# Predicted effects of residue swaps in a two-helix minibinder against a proteinase inhibitor

## The target surface and the starting binder

The surface covered by the binder is mixed: exposed strands and loops offer greasy side chains beside polar and acidic ones, with free backbone groups between them. It belongs to an intracellular proteinase inhibitor from Bacillaceae; the sequence shown may be one domain of it. The binder is a 71-residue minibinder whose two helices supply most of the interface.

Target sequence: MKKSYTWIGIALLLILSACGQGSNSPTTGSGGEEEVSDWSYDVKIDQVENEMDVTMTVTNHQDNESNLDFSSGQKYEIILRDESGEEVYRYSEGKMFTMALVIETVSPGESLSFTEKVSLEGLEVGEYELEAELLIIAIDGEELEDRDMFKEVLKVEIE

Starting binder sequence: QRRRFSEEERQFIRQVVQEYNQAVEQELQEDLQGAGPEERQEIMQEYQYQQYQNNVALIRYIYRYFREYGQ

Folding the sequences together gives this model.
């Protein structure tokens, strides 16, 4: 059975119903200056025994709050490839995620971080390539101008 | 100007999204009720396929709504 427009219709009705009052929101003047980069993304790796902690951090360099918008409960993806380029690990493999719309608000100068523990059991020692991406689809509802801005690829030595 | 939302506007957006997510979750659970294993798989596949696109469309609509009508 196909039910896609039932859910869209519910959302539209809820939005229209929720905005029945006049707004007296304070007007906020523009205090921000155009920056070279409004956001930064950093990936840190900490390997202990047979595990690797992958920490993915995005930082808001603006002088205002912004919302990071995710289209599902899957906030990130991590892929590990061996020296031949073969994918040997994928975070999402065998997992199911809720298809919830998720909004994370990040204050000026603050960060949003996720850490995933990656099991290295069964992997040979050697050099690998790690790809770690935050699955942000929009910032305050605006599409990303650089679709790879929250994606980083690193060389990792598994010992 | 359009790049800034008040704290109250952002709170309303989060509330609307929370209500939407609850409604979607409730409908999914109603569909799954009484379904056998094969039917549950079909329901979950349809949910996954449809809801990603629904959410992308909805997030754009919510922010546009507040830019145009949330004064």
């Amino acid at each position: 059975m196909k039910k896609s427009y039932t859910w869209i219709g519910i959302a539209l009705l809820l939005i229209l119903s929720a905005c029945g009052q006049g707004s007296n929101s304070p007007t906020t003047g523009s205090g921000g200056e155009e920056e070279v980069s409004d956001w930064s993304y950093d990936v840190k790796i900490d390997q202990v025994e047979n595990e690797m902690d992958v920490t993915m951090t995005v930082t808001n360099h603006q002088d205002n709050e912004s919302n990071l918008d995710f289209s599902s409960g899957q906030k990130y993806e991590i892929i590990l490839r061996d020296e031949s380029g073969e994918e040997v690990y994928r975070y999402s493999e065998g997992k199911m995620f809720t298809m919830a719309l998720v909004i994370e608000t990040v204050s000026p100068g603050e960060s949003l971080s996720f850490t995933e523990k990656v099991s290295l059991e069964g992997l040979e020692v050697g050099e690998y390539e790690l790809e770690a991406e935050l699955l942000i689809i929009a910032i305050d509802g605006e599409e990303l101008e650089d679709r790879d801005m929250f994606k980083e690829v690193l060389k990792v030595e598994i010992e | 100007q359009r790049r800034r939302f008040s704290e109250e506007e952002r709170q309303f957006i989060r509330q609307v999204v929370q209500e939407y997510n609850q409604a979607v979750e409730q409908e999914l659970q109603e569909d799954l009720q009484g379904a056998g294993p094969e039917e549950r798989q079909e329901i979950m596949q349809e949910y996954q396929y449809q809801q990603y696109q629904n959410n992308v469309a909805l997030i754009r609509y919510i922010y546009r709504y507040f830019r145009e009508y949330g004064q």

Structures and changes in binding are all computed here, and none is measured.

In the starting model, helix 1 of the binder places Val17 and Asn21 near target Leu101, and Arg10 beside target Glu65. Helix 2 runs from target Met96 and Met99, past Ser71 and Leu101, to Asp69 and Asp140. Each mutant is compared with the template, the best design so far.

## Asn54Arg

Binder Asn54, on helix 2, only grazes target Ser4 and Trp7. Introducing Asn54Arg into the binder is predicted to keep its affinity for the target about the same, so the template stands. Arg54 holds no lasting contact, and the binder settles in a slightly different position. A residue this marginal probably has little to lose.

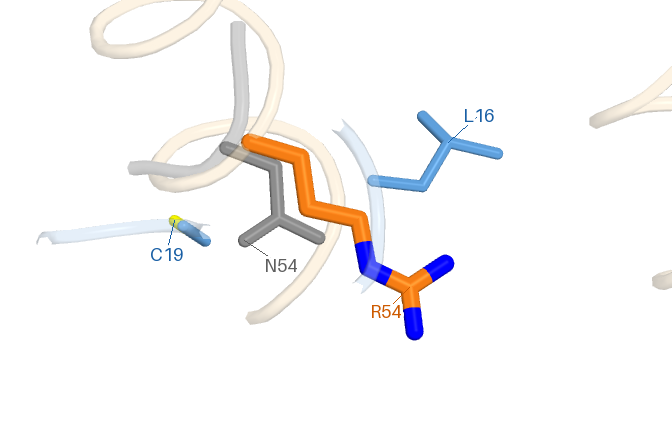
Asn54Arg, with the old side chain in gray, the new one in orange and target residues Leu16 and Cys19 in blue. In every panel, a dashed line is a polar contact in that particular model; a bond that most other predictions lack is treated as absent in the text.

## Tyr47Glu

Binder Tyr47, on helix 2, lies against target Met99 and hydrogen-bonds to its backbone. Following Tyr47Glu, predicted binding to the target is reduced, and the template is retained. Glu47 instead forms a salt bridge with target Lys3. The new charge pair probably does not repay the loss of an aromatic ring from the greasy Met99.

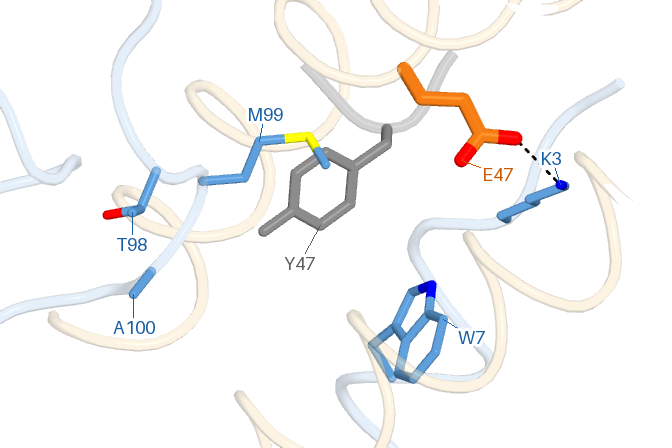
Tyr47Glu, shown with target residues Lys3, Trp7, Thr98, Met99 and Ala100.

## Arg3Asn + Tyr65Trp

Binder Arg3, in the N-terminal loop, has no lasting contact, while Tyr65, late in helix 2, rests on target Ile15. Arg3Asn + Tyr65Trp, applied to this binder, is predicted to yield a binder roughly equivalent to the template, which is kept. Asn3 just reaches target Asp140. Trp65 spreads over Ile15, Leu16, Ala18 and Cys19, yet this wider contact brings no predicted benefit, and the contacts do not explain why.

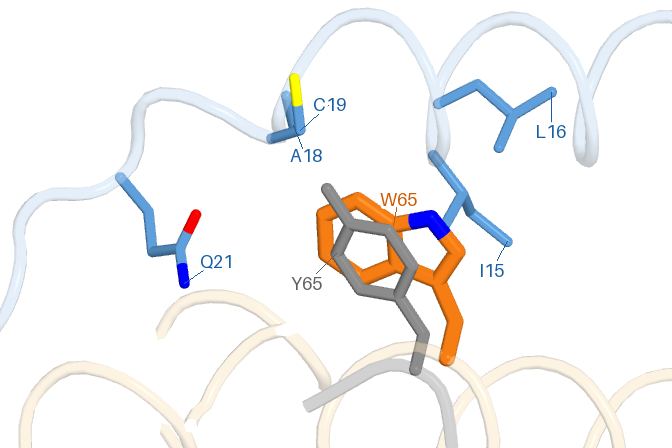
Tyr65Trp, shown with target residues Ile15, Leu16, Ala18, Cys19 and Gln21.

## Tyr63Gln

Binder Tyr63, on helix 2, hydrogen-bonds to target Asn67 and Asp69 and lies against Asp69, Asp140 and Gly141. Should Tyr63Gln be adopted, the target is predicted to be held far more weakly; the mutant is not carried forward. Gln63 turns up beside target Glu142 and Glu143, and the whole binder moves. Contacts elsewhere go too, including those from Arg14 to Thr105 and from Val56 to Ile137. Gln is polar but has no ring, so it probably cannot replace both roles of Tyr.

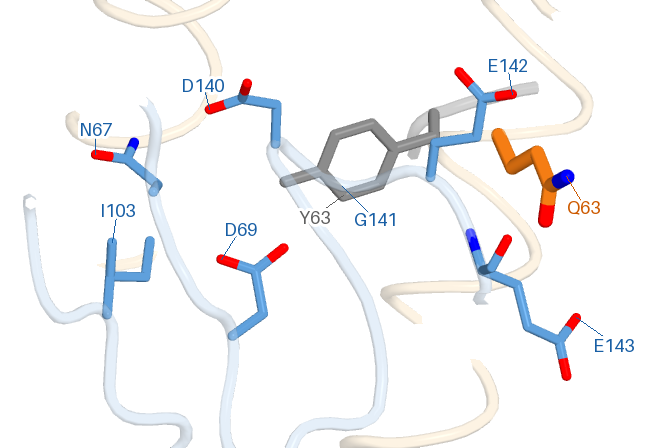
Tyr63Gln, shown with target residues Asn67, Asp69, Ile103, Asp140, Gly141, Glu142 and Glu143.

## Glu7Arg + Arg14Lys + Asn54Arg

On helix 1 of the binder, Glu7 sits at the edge of target Glu65, and Arg14 hydrogen-bonds to target Thr105. Asn54 again only skims Ser4 and Trp7. For Glu7Arg + Arg14Lys + Asn54Arg, the predicted consequence for complex formation is a plain gain, and the triple mutant becomes the template. Arg7 forms a salt bridge with Glu65, where two acids had faced each other. Lys14 keeps the Thr105 hydrogen bond and also leans on Ile103. As Asn54Arg alone is about neutral, the gain probably comes from position 7, position 14 or both.

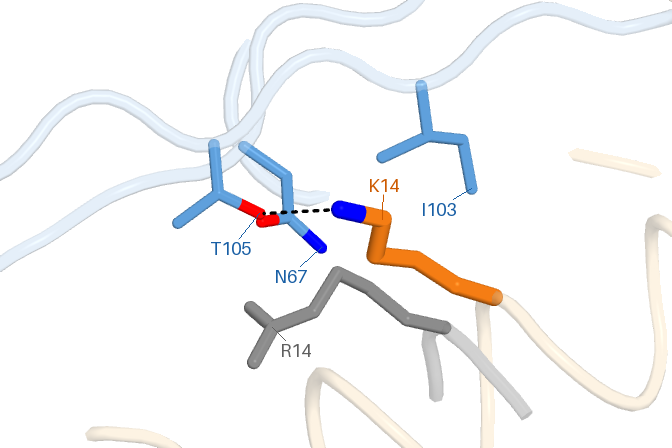
Arg14Lys, shown with target residues Asn67, Ile103 and Thr105.

## Leu58Phe

Binder Leu58, on helix 2, has light contact with target Ala11 and Leu101. Upon Leu58Phe, the complex with the target is predicted to form more readily, and Phe58 enters the template. The new side chain makes a firmer contact with Leu101. A larger hydrophobic group probably covers that leucine better.

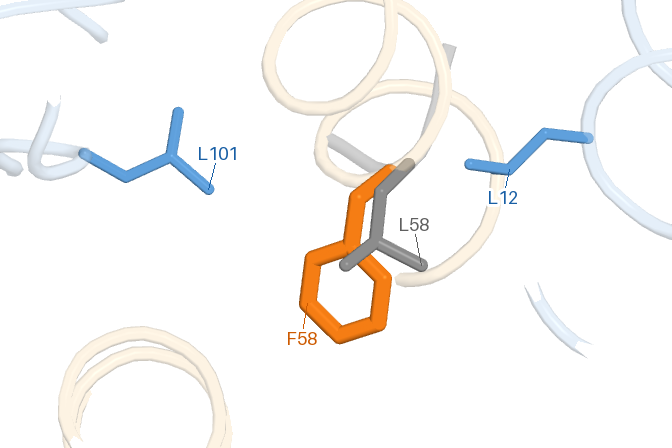
Leu58Phe, shown with target residues Leu12 and Leu101.

## Glu30Thr + Asn55Leu

Binder Glu30, near the end of helix 1, touches nothing lasting on the target. Asn55, on helix 2, hydrogen-bonds to the backbone of target Ser71 and Met99 and lies against Leu101. Introducing Glu30Thr + Asn55Leu into the binder is predicted to lower its affinity for the target greatly, so the template is unchanged. Leu55 keeps the Leu101 contact but loses both hydrogen bonds, while Thr30 is as idle as Glu30. The likely cause is a nonpolar side chain facing backbone groups that need a polar partner, though the swaps are not separated.

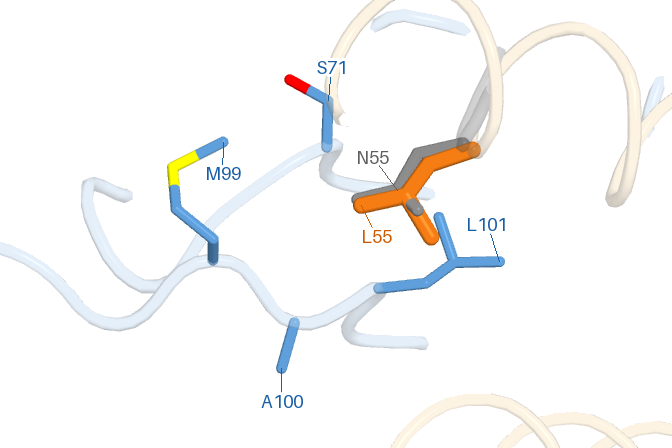
Asn55Leu, shown with target residues Ser71, Met99, Ala100 and Leu101.

## Asp31Leu + Gln50Arg + Arg54Lys

In the template, binder Asp31 and Gln50 have no lasting target contact, and Arg54 only brushes Ser4. Following Asp31Leu + Gln50Arg + Arg54Lys, predicted binding to the target is essentially unaltered, and the template stays. Leu31 and Arg50 remain uninvolved, and Lys54 just reaches target Leu16. The binder shifts, bringing Phe58 against Leu12 and Ile15. Swaps at such peripheral positions probably matter little.

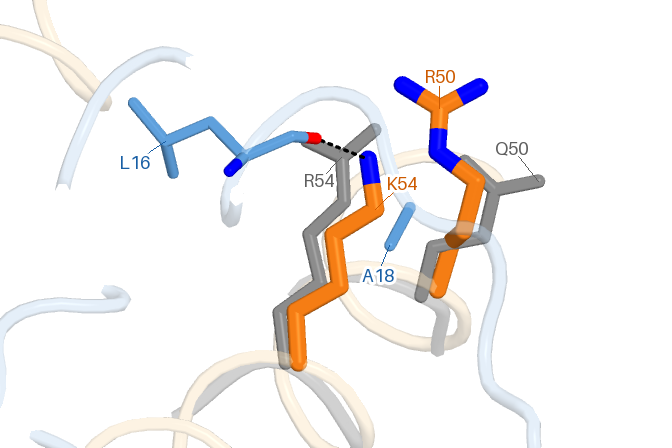
Arg54Lys and Gln50Arg, shown with target residues Leu16 and Ala18.

## Arg60Phe + Arg67Tyr

Both binder arginines, late in helix 2, meet acidic target residues: Arg60 pairs with Glu143, and Arg67 pairs with Glu142 while hydrogen-bonding to the backbone of Asp140. Arg60Phe + Arg67Tyr, applied to this binder, is predicted to yield a near equivalent of the template, which remains in place. Phe60 covers Ala138, Gly141, Glu142 and Glu143, but Tyr67 finds no lasting partner, and Arg4 loses its contacts with Asp63 and Asn64. New hydrophobic contact may offset lost charge pairing.

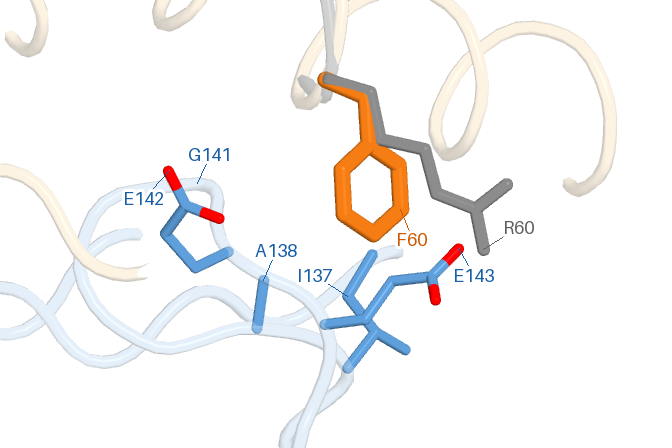
Arg60Phe, shown with target residues Ile137, Ala138, Gly141, Glu142 and Glu143.

## Asn21Met + Ala57Ile + Phe58Ile

Binder Asn21, on helix 1, lies against target Ala100 and Leu101 and hydrogen-bonds to the backbone of Leu101. On helix 2, Ala57 skims Leu16 and Phe58 rests on Leu101. Should Asn21Met + Ala57Ile + Phe58Ile be adopted, the target is predicted to be held far more weakly; the template is kept. Met21 retains its neighbors but loses the hydrogen bond, and Ile58 leaves Leu101 for Ile8 and Ala11. Either change may contribute, and the combination cannot apportion the loss.

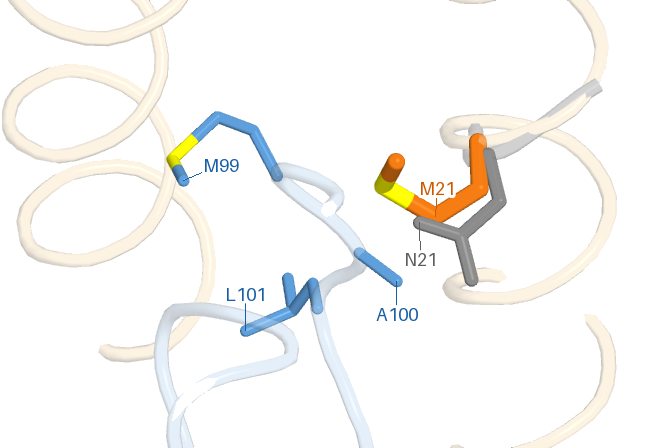
Asn21Met, shown with target residues Met99, Ala100 and Leu101.

## Ile59Leu

Binder Ile59, on helix 2, lies against target Asp69 and Leu101. For Ile59Leu, the predicted consequence for complex formation is no clear difference, and Ile59 stays in the template. Leu59 keeps both contacts and adds Ile137. The two side chains are equal in size and greasiness, which probably explains the small effect.

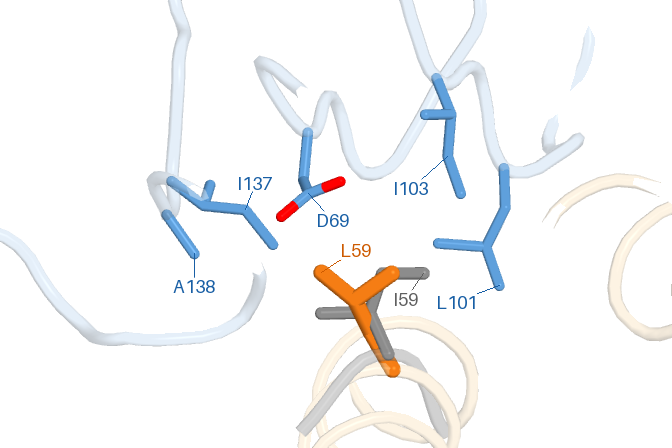
Ile59Leu, shown with target residues Asp69, Leu101, Ile103, Ile137 and Ala138.

## Arg2Pro + Ile59Leu

Binder Arg2, in the N-terminal loop, has no lasting contact; Ile59 again meets Asp69 and Leu101. Upon Arg2Pro + Ile59Leu, the complex is predicted to form about as readily, and the template does not change. Pro2 touches target Glu142, and Leu59 again adds Ile137. Neither contact appears to bring much, alone or together.

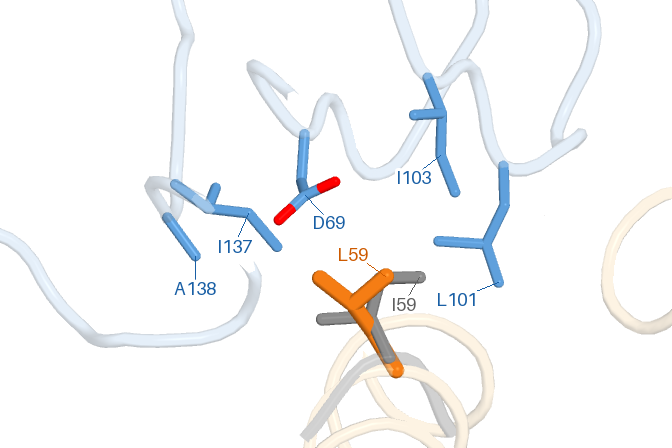
Ile59Leu in the Arg2Pro + Ile59Leu mutant, shown with target residues Asp69, Leu101, Ile103, Ile137 and Ala138.

## Ile59Leu + Arg60Phe

Ile59 has the same two neighbors, and binder Arg60 pairs with target Glu143. Introducing Ile59Leu + Arg60Phe into the binder is predicted to raise its affinity for the target, and the double mutant becomes the template. Leu59 reaches Ile137, while Phe60 lies over Ala138, Gly141 and Glu143. Since Ile59Leu alone is about neutral, Phe60 probably matters here, either by itself or together with Leu59.

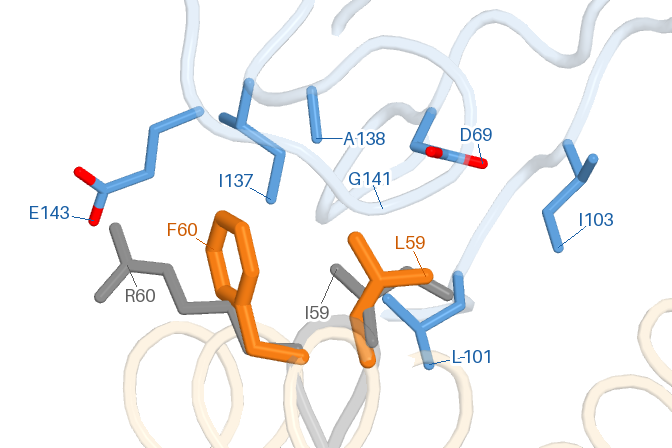
Ile59Leu and Arg60Phe, shown with target residues Asp69, Leu101, Ile103, Ile137, Ala138, Gly141 and Glu143.

## Arg4Asn + Tyr63Gln

Binder Arg4, in the N-terminal loop, pairs with target Asp63 and hydrogen-bonds to Asn64. Tyr63 hydrogen-bonds to Asn67 and Asp69 and now also touches Ile103, besides Asp140 and Gly141. Following Arg4Asn + Tyr63Gln, predicted binding to the target is strongly reduced, and the template is retained. Asn4 keeps Asn64 but loses the charge pair. Gln63 keeps a hydrogen bond to Asp69 and gains one to the backbone of Gly141, yet gives up Asn67 and Ile103. Loss of the Tyr ring is a likely contributor, as Tyr63Gln alone is also far weaker; the share of Arg4Asn is unknown.

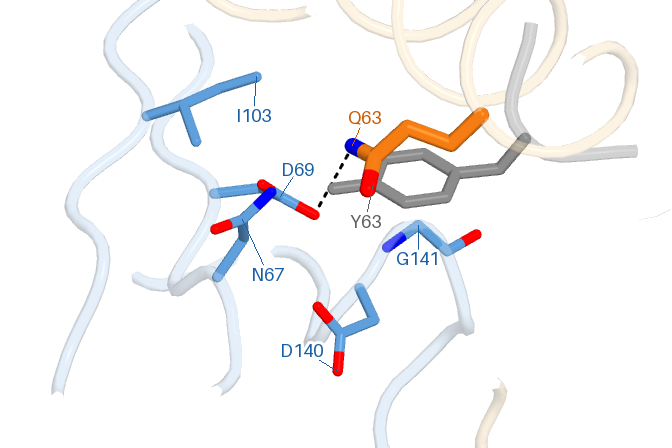
Tyr63Gln in the Arg4Asn + Tyr63Gln mutant, shown with target residues Asn67, Asp69, Ile103, Asp140 and Gly141.

## Phe12Gln + Val16Ile + Gln50Arg

Binder Phe12 and Val16, on helix 1, and Gln50, on helix 2, have no lasting target contact. Phe12Gln + Val16Ile + Gln50Arg, applied to this binder, is predicted to yield a near equivalent of the template, which is kept. The new residues are equally uninvolved. A small shift moves Arg4 from Asp63 to Asp140, so one acidic partner replaces another.

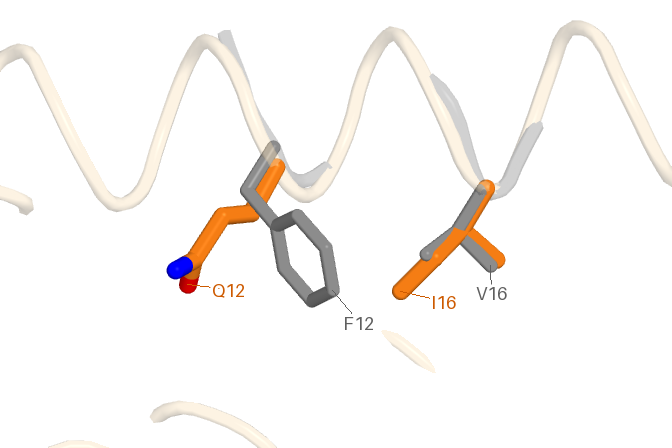
Phe12Gln and Val16Ile, with no target residue close enough to be drawn.

## Lys14His + Tyr52Asn + Leu59His

Binder Lys14 touches target Ile103 and hydrogen-bonds to Thr105. Tyr52 lies against Ser71 with a hydrogen bond, and Leu59 rests on Asp69, Leu101 and Ile137. Should Lys14His + Tyr52Asn + Leu59His be adopted, the target is predicted to be held more weakly, and the template stays. His14 keeps both contacts, Asn52 keeps only the hydrogen bond, and His59 gains one to Asp69. A polar ring among greasy neighbors and a smaller residue at 52 may both cost binding, but the swaps are not separated.

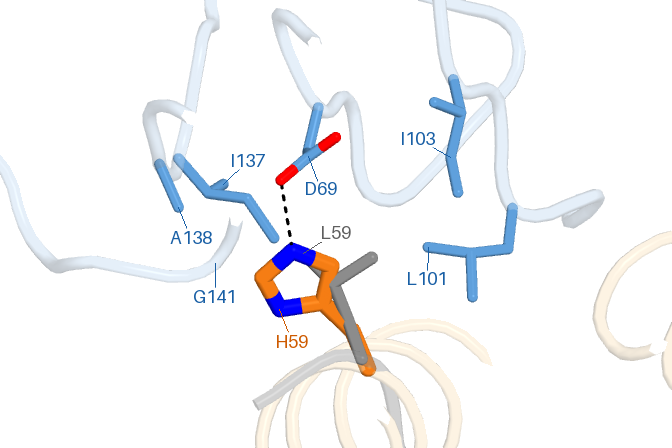
Leu59His, shown with target residues Asp69, Leu101, Ile103, Ile137, Ala138 and Gly141.

## Gln26Ala + Ala57Ser

Binder Gln26, on helix 1, and Ala57, on helix 2, have no lasting target contact. For Gln26Ala + Ala57Ser, the predicted consequence for complex formation is little or no difference, and the template is unchanged. Ala26 and Ser57 are equally uninvolved, which fits the small effect, although the binder moves somewhat.

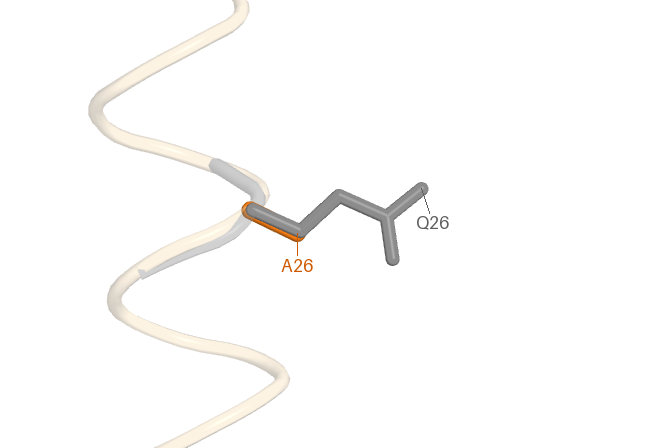
Gln26Ala, with no target residue close enough to be drawn.

## Glu19Lys + Phe58Tyr

Binder Glu19, on helix 1, touches nothing lasting, and Phe58 now has only light contact with target Leu101. Upon Glu19Lys + Phe58Tyr, the complex is predicted to form about as readily, and the template is kept. Lys19 stays uninvolved, while Tyr58 skims Leu13 and Leu101. Tyr retains the aromatic ring, which probably explains why little changes.

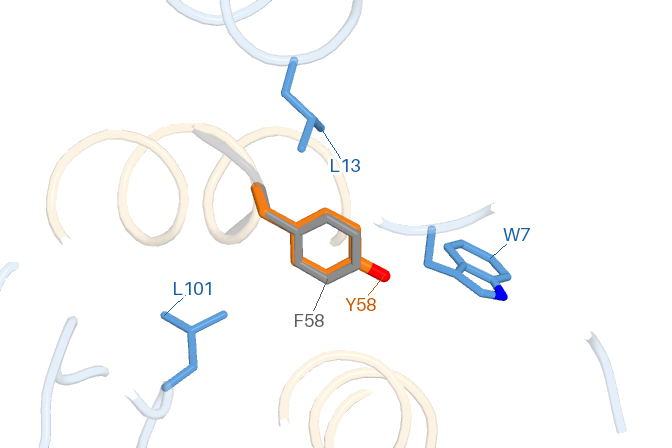
Phe58Tyr, shown with target residues Trp7, Leu13 and Leu101.

## The best design

The best design is the Ile59Leu + Arg60Phe mutant, which also carries Glu7Arg, Arg14Lys, Asn54Arg and Leu58Phe. Its binding is predicted to be far better than that of the starting binder, and its modelled interface is confident.

Final binder sequence: QRRRFSREERQFIKQVVQEYNQAVEQELQEDLQGAGPEERQEIMQEYQYQQYQRNVAFLFYIYRYFREYGQ

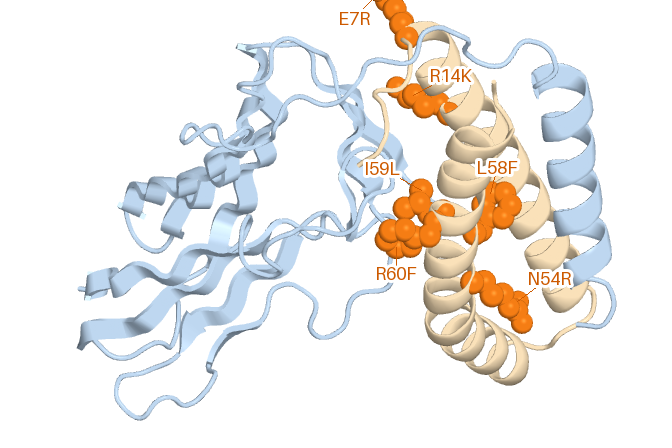
The whole final complex, with the target in pale blue, the binder in pale orange and the side chains that differ from the start as orange spheres.

## What this target wants from a binder

The predictions favor a helix 2 that combines aromatic rings with well-placed polar groups. Position 63 is the clearest case: Tyr serves Asn67, Asp69 and the Asp140–Gly141 loop, and Gln is far weaker both alone and alongside Arg4Asn. Position 47 favors Tyr against Met99 over an acid. Position 55 appears to need Asn, whose side chain serves the backbone of Ser71 and Met99; Leu is far weaker there, though it is seen only with Glu30Thr.

Hydrophobic bulk is favored where the target is greasy. Phe58 improves on Leu, and Tyr58 is about equal when paired with Glu19Lys. At position 59, Leu and Ile are interchangeable by themselves. Phe60 belongs to a gain with Leu59 but is neutral beside Arg67Tyr, so keeping Arg67 against Glu142 looks prudent, though unproven.

On helix 1, Arg7 and Lys14 share a gain that cannot be divided, and the Arg7 salt bridge is not among the lasting contacts of the final model. Asn21, with its hydrogen bond to the backbone of Leu101, is probably worth keeping, but Met21 appears only within a weaker triple mutant.

The main things to avoid are losing the ring at 63 or 47 and placing a purely greasy side chain where the target's backbone needs a polar partner. Extra contact is no guarantee, as Trp65 shows. Positions with little target contact, such as 12, 16, 19, 26, 50 and 54, tolerate the swaps seen here, and offer little predicted return.